Researcher: The target is ferric uptake regulation protein: MQRMTKQRQAVFAELTRVPDFRSAQQIFEDLHKQGLKVGLATVYRNLQALADGRDVDVLRSADGESLFRVCHSSTHHHHLVCRTCGHTEEIELDMTEKWIRDNASAHGFTAVEHSVELFGLCQTCSAGVADDEGPAGAQSSKDAQ

The starting minibinder is: GGGYYYPYNPDYSYEDDPEADQALDDFEAFDNAMAAYQEAYGGLDDPEVRRTYRRFERRQRRMFRHFQRLYQRYQQREYRRYLRNQ

A model of the two together, with the target as the first chain:
Amino acid sequence: MQRMTKQRQAVFAELTRVPDFRSAQQIFEDLHKQGLKVGLATVYRNLQALADGRDVDVLRSADGESLFRVCHSSTHHHHLVCRTCGHTEEIELDMTEKWIRDNASAHGFTAVEHSVELFGLCQTCSAGVADDEGPAGAQSSKDAQ
Amino acid sequence: GGGYYYPYNPDYSYEDDPEADQALDDFEAFDNAMAAYQEAYGGLDDPEVRRTYRRFERRQRRMFRHFQRLYQRYQQREYRRYLRNQ
């Protein structure tokens, strides 16, 4: 069992404070607003370490931007993600979760882990595909909350 | 950010990118050195200290942009691998 450093604990606490997907730079800026003087390079490195340790969910992009969110291990979080703009909705798959647990237990397995993400086109991008609109700029779906 | 998003899978064996890793190491080392300089000398009302710190800030920005370019290139390679494996 690996111990977290104080800096990694601070990054993780910030992720827990706001459980939305954010970029490393957004997390850095939010840490600054909390009065924590953690450098941007340190934030990048600790976010990657948390991802490797399965403490955070990560979405990657071809543009080099990654988005990070705390992983709630006691609650299975499943995401519906737009391939074009990154708009993300959390979905509940309660019957699927029960089936997974029951099936694994029936075969004598314990400590079972799984992850389900669904990728498609959000309503806005679906309309854009039909109209052949360009992918100029990200949709500001975060403001729609 | 306005690109295609896909999940990071920690169970998948992603290729290393030593050049991007080194750039991040260099950026972190410089970021730490700047913090140490500010701690040691930032309280002095000295024009040379301020001039030196502004020079450091310019270098820090260049190192960050260099890392970003390498990381973007790396993620583009990994995205193409992801598409092939769909």

Modeller: All structures and binding changes here are computed predictions, not measurements.

Researcher: The first candidate carries G3H, Y5T and L24W. Binder Gly3 grazes the target, Tyr5 lies against target Leu59, Arg60, Ser61, Leu67 and Gly86, and Leu24 meets target Arg45. Keep it or drop it?

Modeller: Drop it; predicted binding suffers badly. No reliable pose emerges, so the damage can't be traced to one mutation.

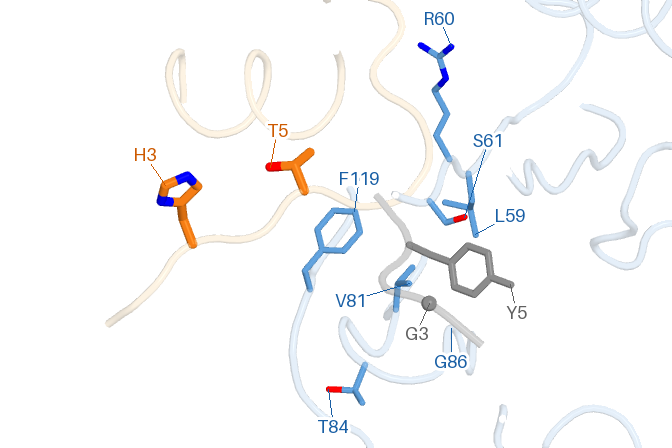
Y5T and G3H on the starting pose near target Leu59, Ser61 and Gly86, with old side chains gray, new ones orange and target residues blue. Throughout, dashed lines are the polar contacts of just the one model drawn; the text counts only contacts that most of the models share.

Researcher: Next come Y5L, Q68E and Q72A. Tyr5 sits in the binder's strand; in its second helix, Gln68 has no lasting contact and Gln72 touches target Gly64. Do these reduce the hold?

Modeller: No, the predicted hold becomes much firmer, and this becomes the parent sequence. Binder Leu5 rests against target Arg60 and Ser61, and Ala72 against target Arg60 and Gly64. Binder Glu68 hydrogen-bonds to the backbone of target Ser66, perhaps offsetting repulsion from nearby target Glu65. Their contributions can't be separated.

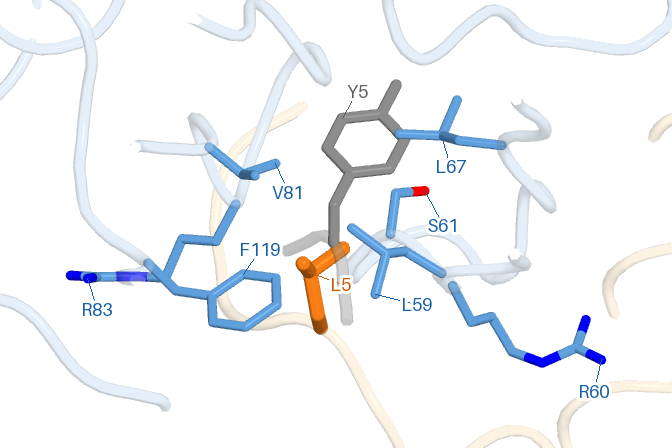
Y5L beside target Leu59, Arg60 and Ser61.

Researcher: Are L5Y, Y8V and P10Y together an upgrade? In the loop after Leu5's strand, binder Tyr8 hydrogen-bonds to target Gln48 and contacts target Val58 and Arg60, while Pro10 only skims the surface.

Modeller: No, a predicted downgrade. Binder Tyr5 reaches target Leu59 and Thr88, but neither new loop residue holds a contact, and binder Gln75 loses its hydrogen bond to target Arg60. The loop may have lost its anchor.

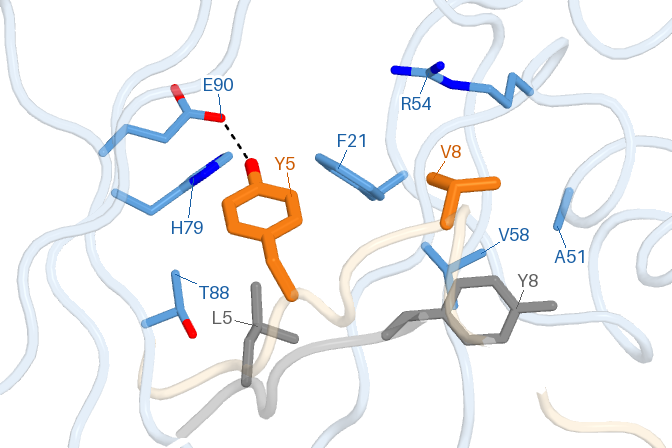
L5Y and Y8V, with the parent overlaid, near target Val58 and Thr88.

Researcher: Binder Tyr6 pairs its backbone with that of target Arg60. Is Y6N likely to make the binder stickier?

Modeller: No, it's predicted to be less sticky. Asn6 disengages, the pose shifts, and binder Tyr8 lets go of target Gln48 and Val58. Asparagine favors strands less than tyrosine does, which could explain how a side-chain change breaks a backbone bond.

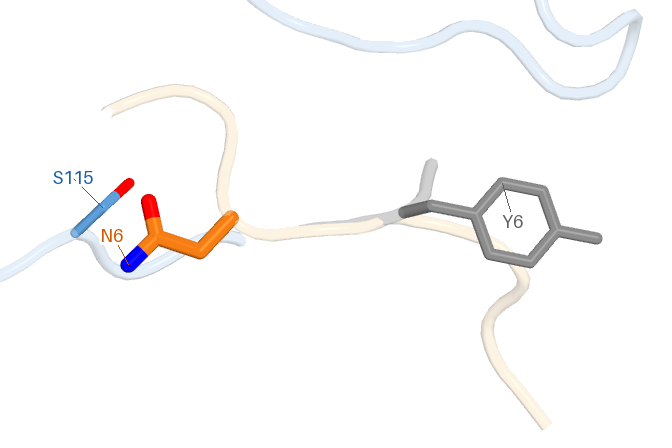
Y6N, with the parent overlaid, near target Ser115.

Researcher: Y8L removes the binder's tyrosine that bonds to target Gln48. Does it strengthen the hold?

Modeller: No, modelled binding gets weaker. Leu8 still touches target Val58 and Arg60 and adds a backbone hydrogen bond with Val58, but that apparently doesn't repay losing the ring and its polar contact.

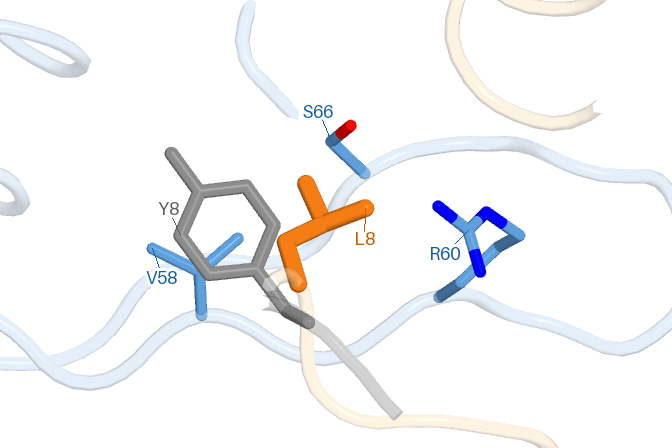
Y8L, with the parent overlaid, beside target Val58, Arg60 and Ser66.

Researcher: Y8V replaces that same tyrosine, alongside Q38E at a first-helix position with no stable target contact. Is affinity enhanced over the parent sequence?

Modeller: Yes, predicted affinity is enhanced, and both mutations carry forward. Val8 pairs backbones with target Val58 and nestles against it, Leu59 and Arg60. Binder Asp11 gains a salt bridge to target Arg54, while Glu38 stays unengaged. Valine's branched shape may suit an extended backbone, but Y8V also appears in an earlier losing combination, so context matters and Q38E may contribute.

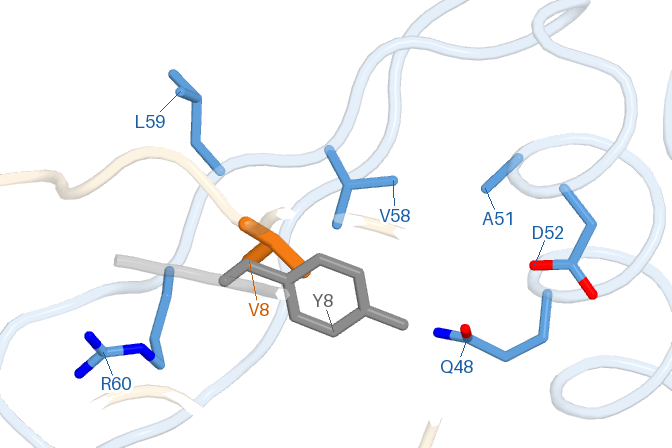
Y8V beside target Val58, Leu59 and Arg60.

Researcher: Binder Leu5 now touches target Leu59, Ser61 and Leu67. Would you keep L5P or drop it?

Modeller: Drop it; computed binding suffers. Pro5 trades target Leu67 for Phe119, and binder Gln75 regains its bond to target Arg60. Those contacts don't clearly explain the decline; proline's constrained backbone may fit the strand poorly.

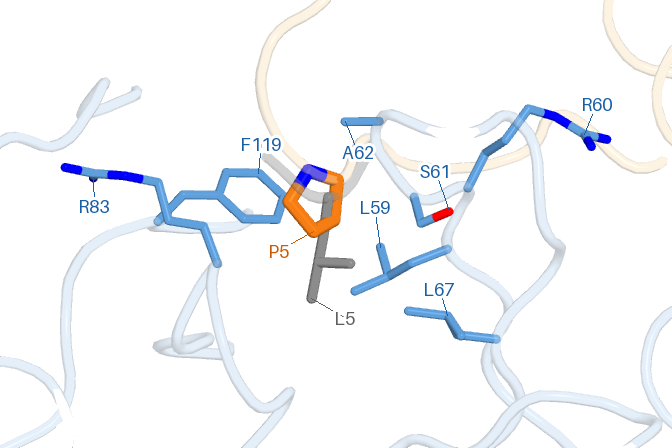
L5P near target Leu59, Ser61, Leu67 and Phe119.

Researcher: Consider Y4R, Y6R and E68F. Binder Tyr4, Tyr6 and Glu68 hydrogen-bond to the target's backbone at Ala62, Arg60 and Ser66, respectively. Is the hold reduced?

Modeller: Yes, the predicted hold falls sharply, leaving no dependable pose. The new arginines might be repelled by target Arg60 and Arg83, and phenylalanine's side chain can't replace glutamate's hydrogen bonding, but neither effect is isolated.

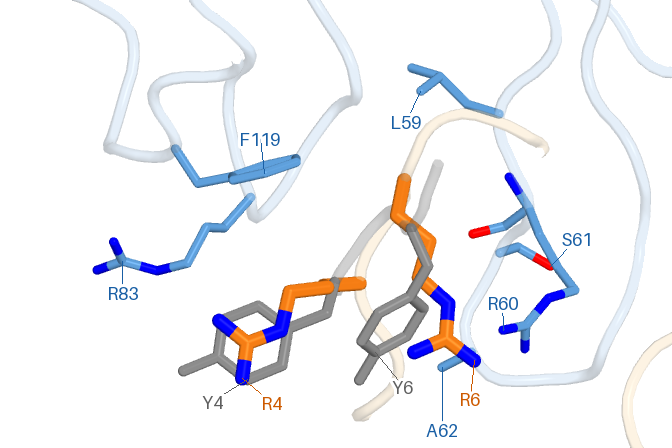
Y6R and Y4R on the parent's pose near target Arg60, Ala62 and Arg83.

Researcher: What about E28G, R65H and R69L? Glu28, in the binder's first helix, touches target Ala41 and forms a salt bridge with target Arg45. Binder Arg65 and Arg69 only brush target Asp63. An upgrade?

Modeller: No, a large predicted downgrade. Gly28 scarcely reaches Ala41, His65 stays marginal and Leu69 holds no contact. Target Arg45 loses both that bridge and its hydrogen bond from binder Tyr14, a plausible cause, though the other mutations may share the blame.

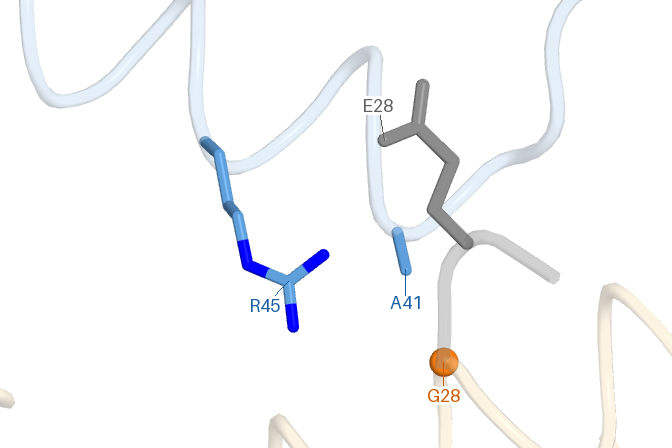
E28G beside target Ala41 and Arg45.

Researcher: That loop residue, binder Tyr14, also leans against target Tyr44 and Gln48. Is Y14D likely to be stickier?

Modeller: No, it's expected to be far less sticky, and its placement becomes uncertain. A single mutation doing this suggests that tyrosine's reach and broad ring matter more here than a negative charge near target Arg45.

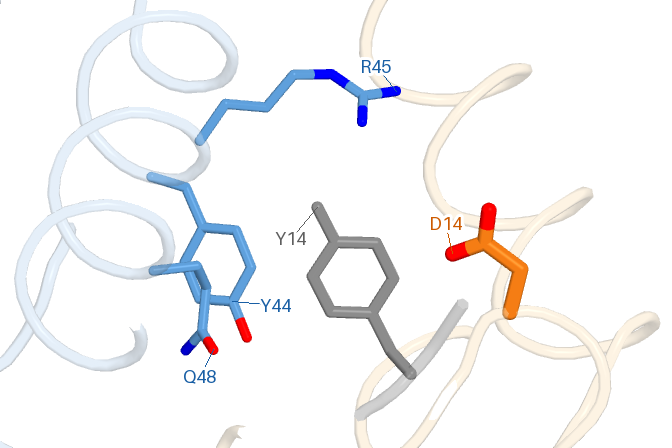
Y14D on the parent's pose beside target Tyr44, Arg45 and Gln48.

Researcher: G3H, Y14I and E68K change that same tyrosine, the binder's unengaged Gly3, and Glu68, which sits by target Glu65 and Ser66. Do they strengthen binding?

Modeller: No, predicted binding gets much weaker, with no trustworthy pose. Lysine might seem a better neighbor for Glu65, but any benefit could be masked by losing Tyr14's ring again.

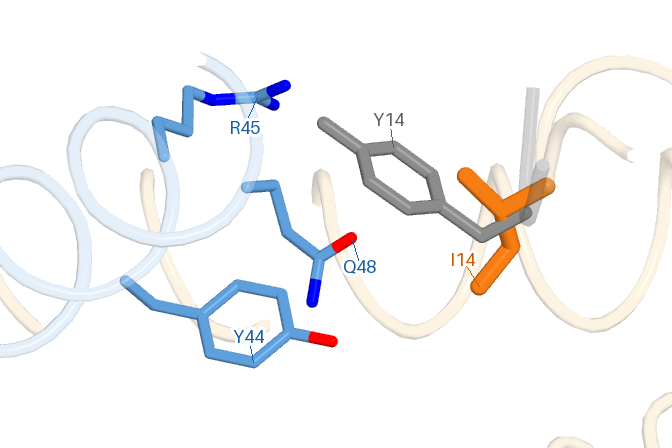
Y14I on the parent's pose beside target Tyr44, Arg45 and Gln48.

Researcher: Take Y4F, F27Y and E68N. Binder Tyr4 and Glu68 bond to the target's backbone, while Phe27, in the first helix, covers target Leu40 and Ala41. Is affinity enhanced?

Modeller: No, computed affinity is greatly diminished, and the binder finds no convincing placement. A hydroxyl may be unwelcome on that nonpolar patch, or asparagine too short to reach target Ser66; both are conjecture.

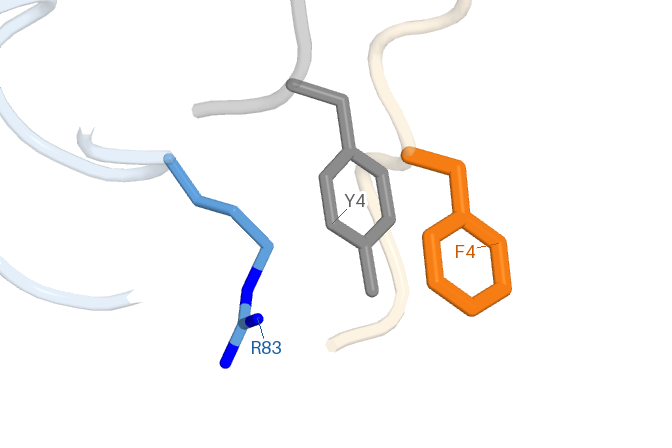
Y4F on the parent's pose near target Arg83.

Researcher: E28D shortens a binder side chain that bridges to target Arg45, and F64V removes a second-helix ring lying against target Ala24, Leu40 and Tyr44. Keep the pair or drop it?

Modeller: Drop it; modelled binding suffers severely, and no pose is well supported. Both replacements preserve general chemical character while losing reach, so size may matter at either site.

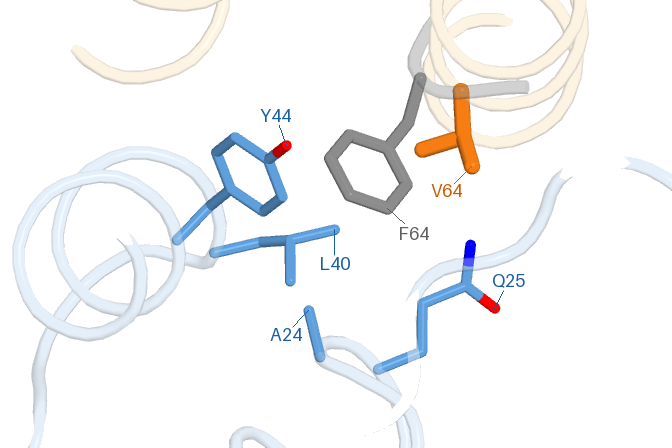
F64V on the parent's pose among target Ala24, Leu40 and Tyr44.

Researcher: Now Y6H with D31W. Binder Tyr6 runs along target Arg60 to Ala62, and Asp31 hydrogen-bonds to the backbone of target Leu40 and Ala41. Does this reduce the hold?

Modeller: Yes, the predicted hold is greatly reduced, without a credible pose. Aspartate probably caps the start of that target helix by accepting bonds from exposed backbone NH groups, which bulky tryptophan can't do. Y6H may also cost something.

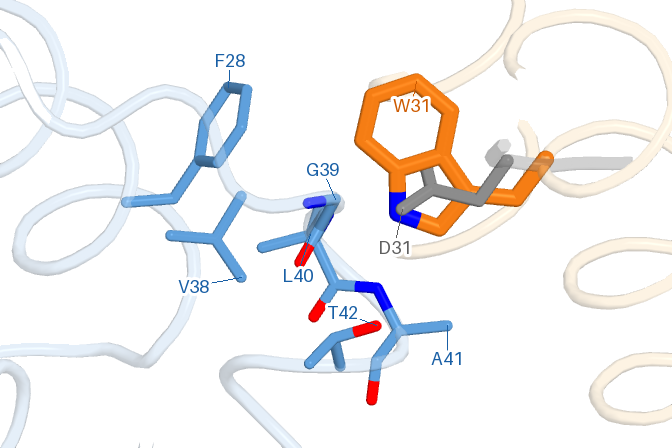
D31W near target Gly39, Leu40 and Ala41.

Researcher: F27L alone changes the binder's ring over target Leu40 and Ala41. Is it an upgrade?

Modeller: Yes, a predicted upgrade, giving a new parent sequence. Leu27 keeps both contacts. Binder Leu24, Asp31 and Gln60 gain packing against target Ala41, Leu40 and Phe28, respectively, although binder Asp11 loses its salt bridge, and Glu28 and Asp31 their packing against Ala41. The smaller side chain may let the helices settle more comfortably.

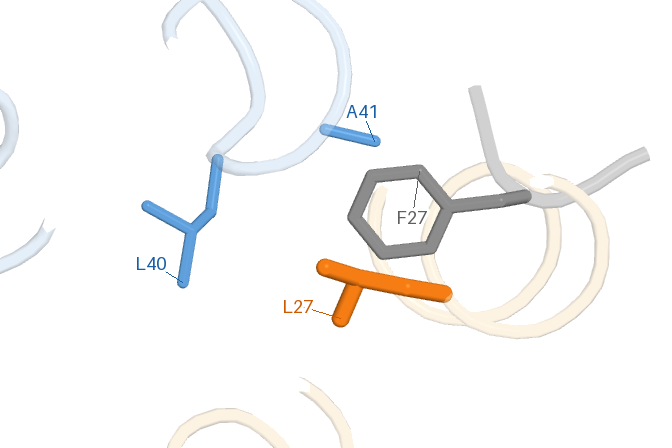
F27L beside target Leu40 and Ala41.

Researcher: How about L5H, Q60I and Y79Q? Binder Leu5 touches target Leu59 and Ser61; on the second helix, Gln60 meets target Phe28 and Leu40, and Tyr79 meets target Val81. Likely stickier?

Modeller: No, less sticky in the prediction. His5 pairs backbones with target Arg60, but binder Tyr4 loses its pairing with target Ala62. Ile60 retains only Leu40, and Gln79 disengages. The scattered losses seem to outweigh the new bond.

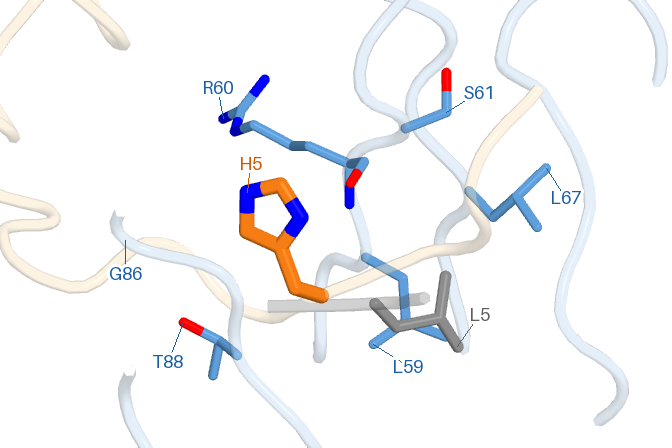
L5H beside target Leu59, Arg60 and Ser61.

Researcher: Which candidate is best overall?

Modeller: The one combining Y5L, Y8V, F27L, Q38E, Q68E and Q72A. It has a confidently modelled interface and is predicted to bind far better than the start. Its sequence is: GGGYLYPVNPDYSYEDDPEADQALDDLEAFDNAMAAYEEAYGGLDDPEVRRTYRRFERRQRRMFRHFERLYARYQQREYRRYLRNQ

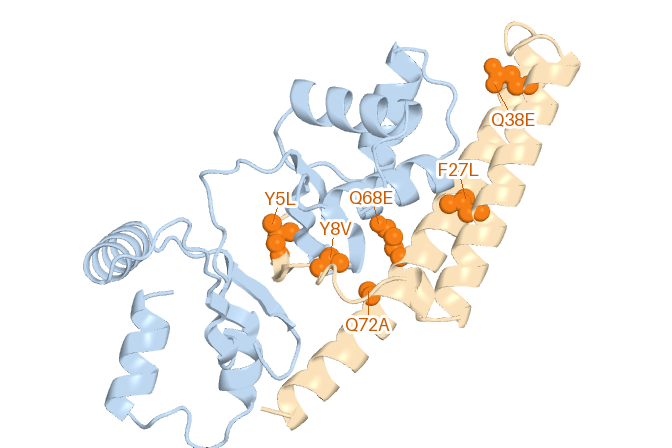
The whole final complex, with the target pale blue, the binder pale orange and side chains that differ from the start as orange spheres.

Researcher: What does this target want from a binder?

Modeller: The predictions favor an extended segment in which binder Tyr4, Tyr6 and Val8 pair backbones with target Ala62, Arg60 and Val58. Strand-compatible side chains seem to suit it, though Leu5 and Val8 win only in combinations. Avoid proline at 5, asparagine at 6 and leucine at 8.

On the target's helices, they favor nonpolar cover for Leu40, Ala41 and Tyr44, supplied by binder Tyr14, Leu24, Leu27, Phe64 and Phe67. Single mutations support tyrosine over aspartate at 14 and leucine over phenylalanine at 27.

Around that patch, they favor well-placed acids: binder Asp25 and Glu28 for target Arg45, and binder Asp31 and Glu68 for the target's backbone. Candidates that replace Glu28, Asp31 or Glu68, or shrink Phe64, all fare far worse, though always alongside other mutations, so the predictions cautiously favor preserving those side chains.